# A nanobody against nicotine blue oxidoreductase, change by change

Let's begin with the surface our nanobody covers on nicotine blue oxidoreductase, from an unclassified Ferrovum. It consists of two helical stretches, a short strand and neighbouring loops, with charged residues scattered among hydrophobic ones.

Here is the target, possibly one domain of the protein: MEGKRHGLLLLAAGSSRRFGENKLLLKDETGQYLAIRVAELYAHLEYKWAAITSRQLALIEPLCRLGYQVTVLKDSPSFSYSLKVLVENTKNHASWLVALADMPCIQPTTVEQLMNCLQQGKPLVVPRYRGKRGNPVGFSRAYLSSIMALNGDYGLREILENNPEAVNWLEVEDEGVVFDIDEPEHWLKYLRQGVGALQ

And here is the starting nanobody: QVQLVESGGGLVQAGGSLRLSCAASGRTLSDSVMGWFRQAPGKEREFVAVVEWSGGRTDYAHSVKGRFTISRDNAKNTVYLQMNSLKPEDTAVYYCAVWELSSGLRPKTYWGQGTQVTVSS

Numbering is sequential along each chain, with no antibody scheme. Every structure and binding outcome here comes from computation, not experiment. Each trial alters the best design so far, which I call the reference.

## W to F at position 99

We annotate this CDR3 change as predicted to reduce affinity. W99 packs against the target's V72 and hydrogen-bonds to the backbone of V70. With phenylalanine, no reliable pose emerges. Its ring has no NH to donate, which may be the problem. We keep W99.

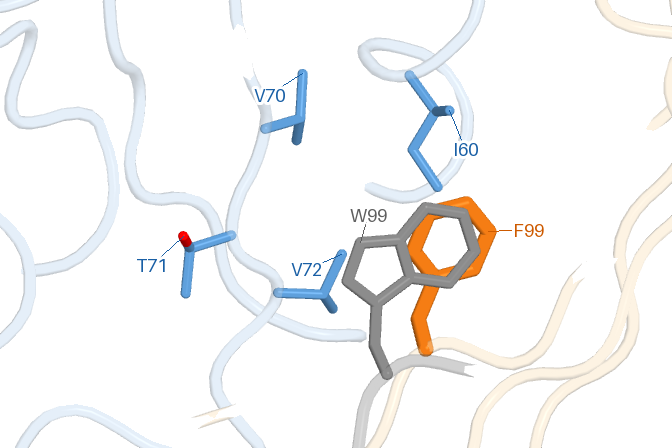
W to F at position 99, with the old side chain gray, the new one orange, and target I60, V70, T71 and V72 blue. Here and below, any dashes link polar atoms that lie close in one sampled model; the text follows the consensus of the predictions, so the two can differ.

## D to H at position 59

With this change in CDR2, predicted affinity rises. Aspartate only grazes the target's L57 and A58, whereas histidine packs against both. A largely neutral ring probably suits those nonpolar residues better than a carboxylate does. H59 joins the reference.

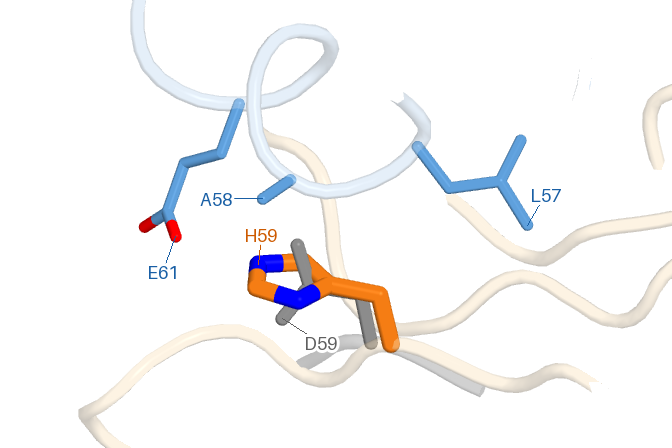
D to H at position 59, beside target L57, A58 and E61.

## P to V at position 107

This CDR3 change improves on the reference in predicted affinity. Proline rests on the target's T71 and V85. Valine packs on T71 and N89, and its backbone hydrogen-bonds to N89, plausibly using the NH that proline lacks.

Elsewhere, the binder's E52 and R57 engage target S54 and its L105 reaches target E88, although its W99 slips off target V72. We carry V107 forward.

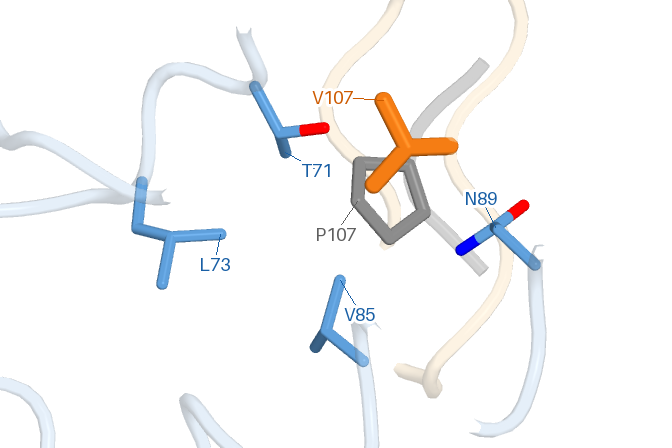
P to V at position 107, beside target T71, L73, V85 and N89.

## V to I at position 50

Should the binder carry this CDR2 change, its affinity is expected to fall sharply. V50 sits against the target's L57 and I60, and isoleucine yields no trustworthy pose. The chemistry is similar, so I suspect there is no room for the extra carbon. V50 stays.

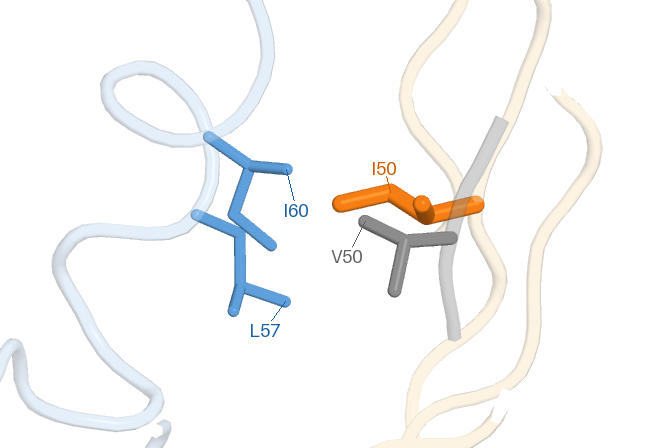
V to I at position 50, beside target L57 and I60.

## V to Y at position 107

When we model this CDR3 change, the complex is destabilized. Tyrosine still touches the target's T71 but loses both the packing and the backbone bond with N89. The binder's D31 and L101 gain packing on target K74 and Y81, evidently too little to compensate. The bulky ring may displace the loop, and we keep valine.

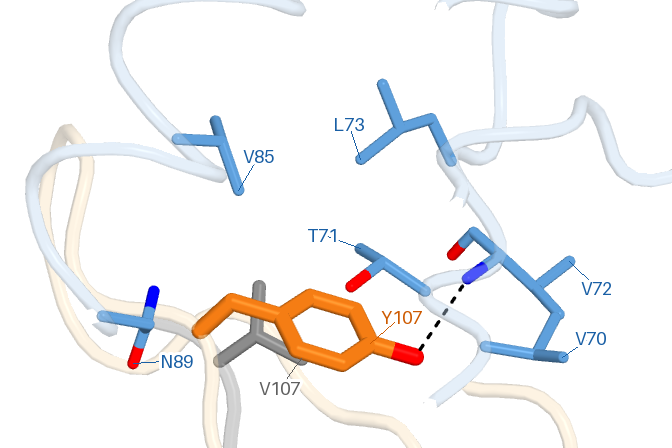
V to Y at position 107, beside target V70, T71, V72, L73, V85 and N89.

## V to G at position 50

For this CDR2 change, predicted affinity points down. Glycine gives up valine's packing on the target's L57 and I60, makes no stable contact, and the binder adopts another pose. With both larger and smaller residues faring worse, this spot seems to need a close fit. Valine remains.

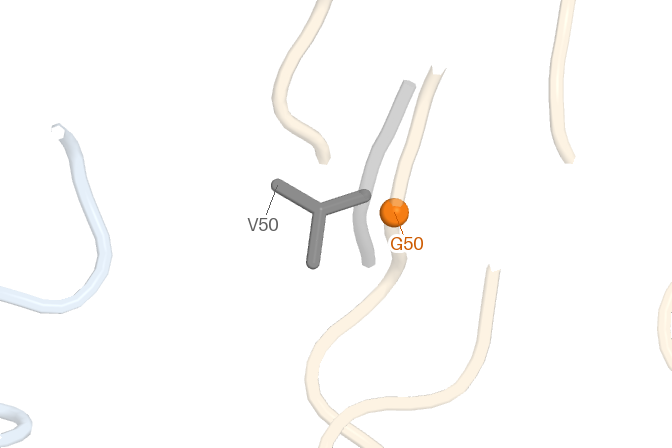
V to G at position 50, with the old binder overlaid on the new pose and no target residue near enough to draw.

## L to P at position 105

We class this CDR3 change as affinity-reducing in the model. Leucine lies across the target's Y81, K84, V85 and E88, with a backbone hydrogen bond to N89. Proline retains only K84 and V85.

The binder's W99 and V107 gain packing along the target strand, but its R57 and V107 lose their hydrogen bonds to target S54 and N89. Proline probably covers too little and constrains the loop, so leucine stays.

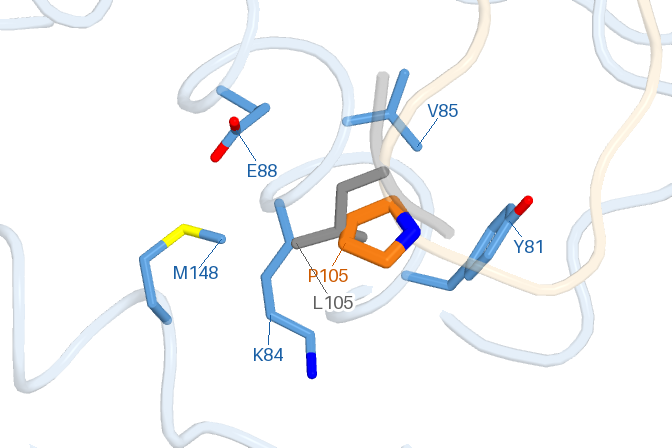
L to P at position 105, beside target Y81, K84, V85, E88 and M148.

## H to R at position 59

With arginine introduced at this CDR2 site, predicted affinity drops steeply. Histidine packs on the target's L57 and A58, while arginine gives no dependable pose. Like the original aspartate, it brings a charge to a nonpolar patch, and its length may add to the difficulty. We keep H59.

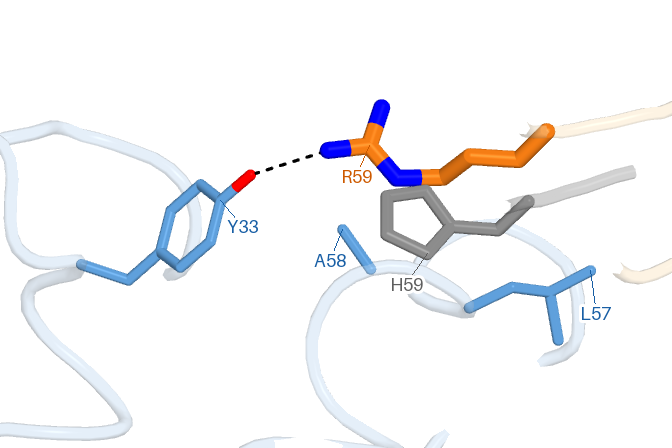
H to R at position 59, beside target Y33, L57 and A58.

## L to W at position 105

This CDR3 change leaves predicted affinity below the reference. Yet tryptophan preserves leucine's contacts with the target's Y81, K84, V85, E88 and N89, and adds M148. The contacts don't explain the loss, so notice that touching more need not help. Leucine stays.

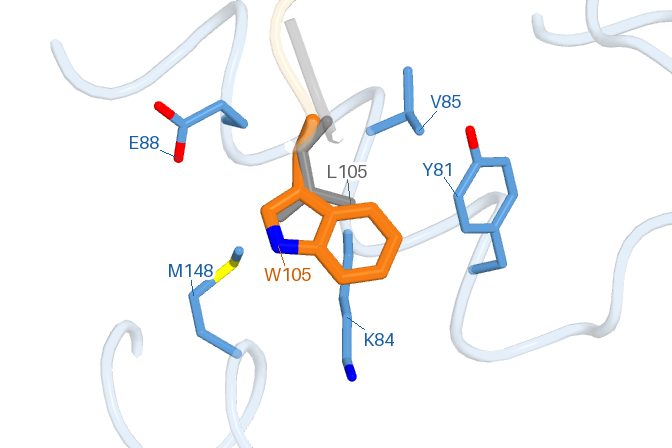
L to W at position 105, beside target Y81, K84, V85, E88 and M148.

## L to E at position 105

Should the binder carry glutamate at this CDR3 site, we expect a large fall in affinity. Leucine covers the target's Y81, K84, V85 and E88, but this variant has no convincing pose. A carboxylate would face hydrophobic surface and a like charge at E88, both likely costs. The reference stands.

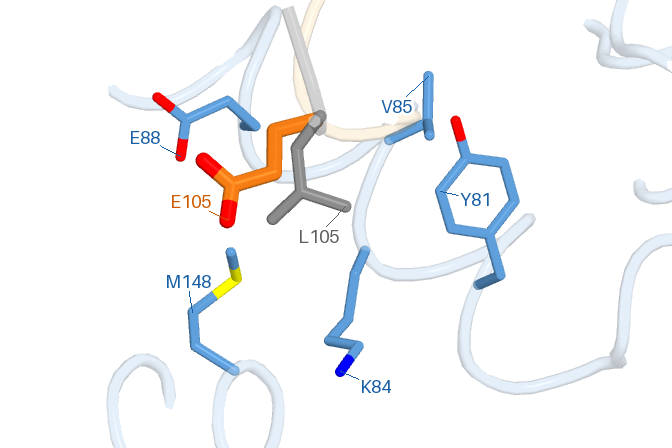
L to E at position 105, overlaid on the earlier design's pose, beside target Y81, K84, V85, E88 and M148.

## G to E at position 104

When this CDR3 change is modelled, the complex is about as stable as before. Glycine's backbone hydrogen-bonds to the target's Y81, while glutamate makes no lasting contact. That bond appears dispensable, and the new side chain may simply face solvent. We retain glycine.

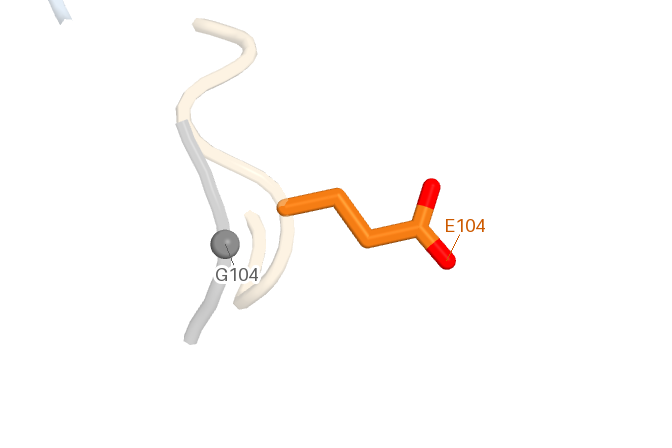
G to E at position 104, with no target residue near enough to draw.

## L to E at position 101 and L to F at position 105

For this pair of CDR3 changes, predicted affinity points strongly up. L101 only brushes the target's V72, L73 and K74. E101 packs on L73 and K74 and hydrogen-bonds to the K74 backbone, and the nearby lysine charge may also suit it.

F105 keeps leucine's packing on the target's Y81, K84 and V85, a plausible bed for a flat ring, but gives up E88 and N89. The binder's W99 and V107 gain packing along the target strand, while its E52 leaves target S54. Because the changes arrive together, we cannot credit either alone. Both enter the reference.

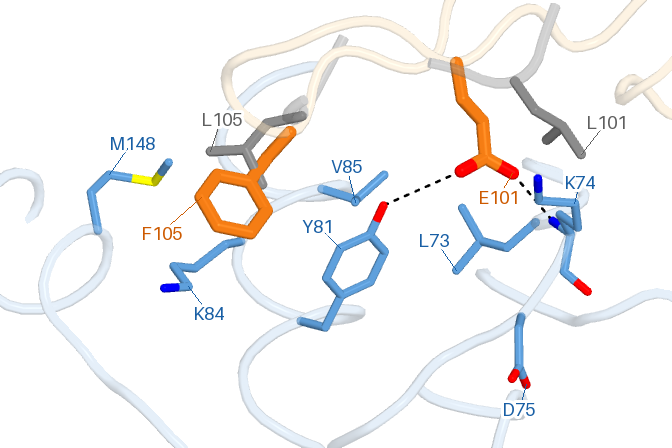
L to E at position 101 and L to F at position 105, beside target L73, K74, D75, Y81, K84, V85 and M148.

## F to Y at position 105

We label this CDR3 change as predicted to be roughly neutral for affinity. Tyrosine keeps the ring's packing on the target's Y81, K84 and V85, reaches M148 and hydrogen-bonds to K84. That bond may only repay the hydroxyl for the water it sheds. F105 stays.

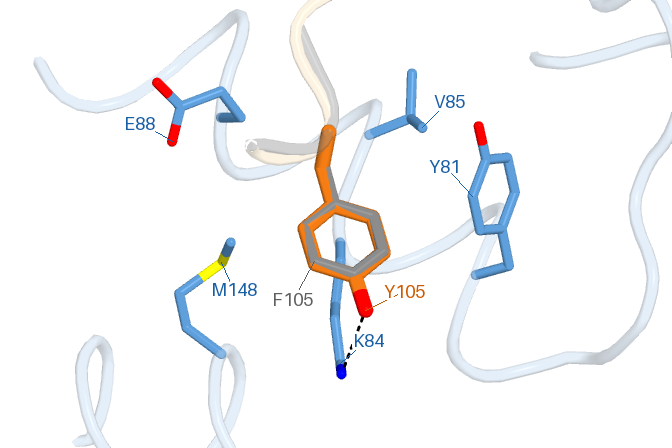
F to Y at position 105, beside target Y81, K84, V85, E88 and M148.

## G to S at position 104

With serine introduced here in CDR3, predicted affinity holds about steady. In the current reference, glycine merely skims the target's E88, and serine skims Y81 instead. Neither seems to contribute much, and we keep glycine.

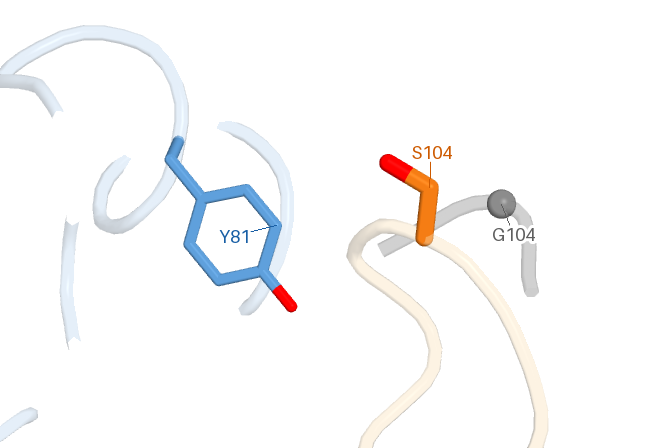
G to S at position 104, with the old binder overlaid on the new pose, beside target Y81.

## F to G at position 105

Against the reference, this CDR3 change diminishes predicted affinity. Phenylalanine's packing on the target's Y81, K84 and V85 shrinks to faint contact with Y81 and V85. The binder's W53 also leaves target S54, and its E101 loses the bond to the K74 backbone. The ring probably both covers the helix and steadies the loop, so we keep it.

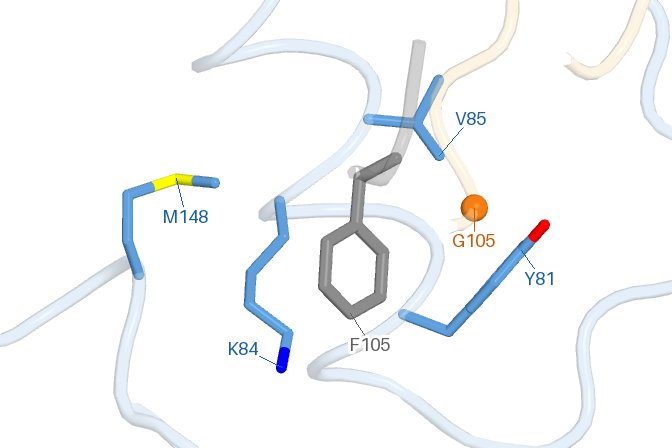
F to G at position 105, beside target Y81, K84, V85 and M148.

## R to N at position 106

Should the binder carry this CDR3 change, its affinity is expected to stay much the same. Arginine packs against the target's E88 and forms a salt bridge with it, whereas asparagine hardly reaches it. The bridge may be worth little because water competes for both charges. R106 remains.

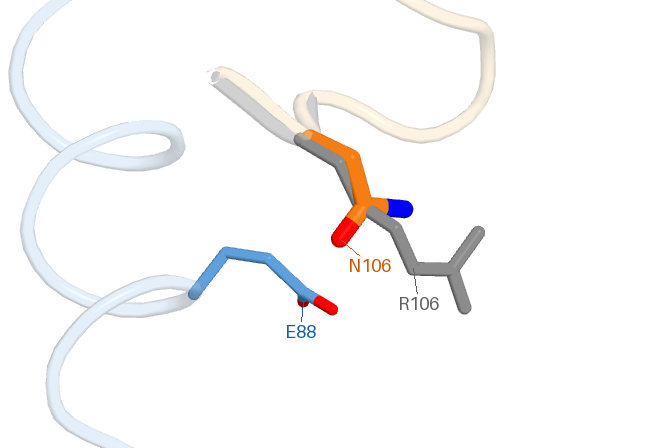
R to N at position 106, beside target E88.

## What this target wants

The best design carries D to H at position 59, L to E at position 101, L to F at position 105 and P to V at position 107. It is predicted to bind far better than the starting nanobody, with a confidently modelled interface.

Here is its sequence: QVQLVESGGGLVQAGGSLRLSCAASGRTLSDSVMGWFRQAPGKEREFVAVVEWSGGRTHYAHSVKGRFTISRDNAKNTVYLQMNSLKPEDTAVYYCAVWEESSGFRVKTYWGQGTQVTVSS

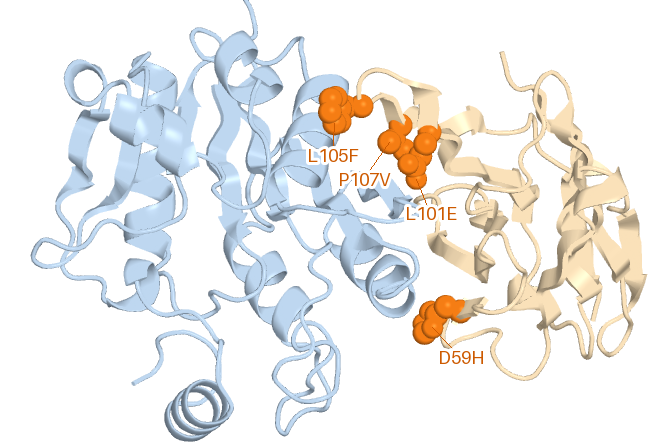
The whole final complex, with the target pale blue, the binder pale orange and side chains that differ from the start as orange spheres.

Against the target's L57, A58 and I60, the predictions favor close-fitting, largely uncharged side chains: valine at binder position 50 and histidine at 59. Along the target's strand from V70 to L73, they favor tryptophan at 99, with its backbone-directed hydrogen bond, and compact valine at 107, which also bonds to target N89. Over the target's Y81, K84 and V85, they favor phenylalanine or tyrosine at 105, together with glutamate at 101 beside target K74, though that glutamate is never tested alone.

Binder positions 104 and 106 tolerate the substitutions tried. The predictions argue against resizing 50, placing a charge at 59, swapping the indole at 99 for a phenyl ring, using proline or tyrosine at 107, and putting glycine, proline, glutamate or tryptophan at 105.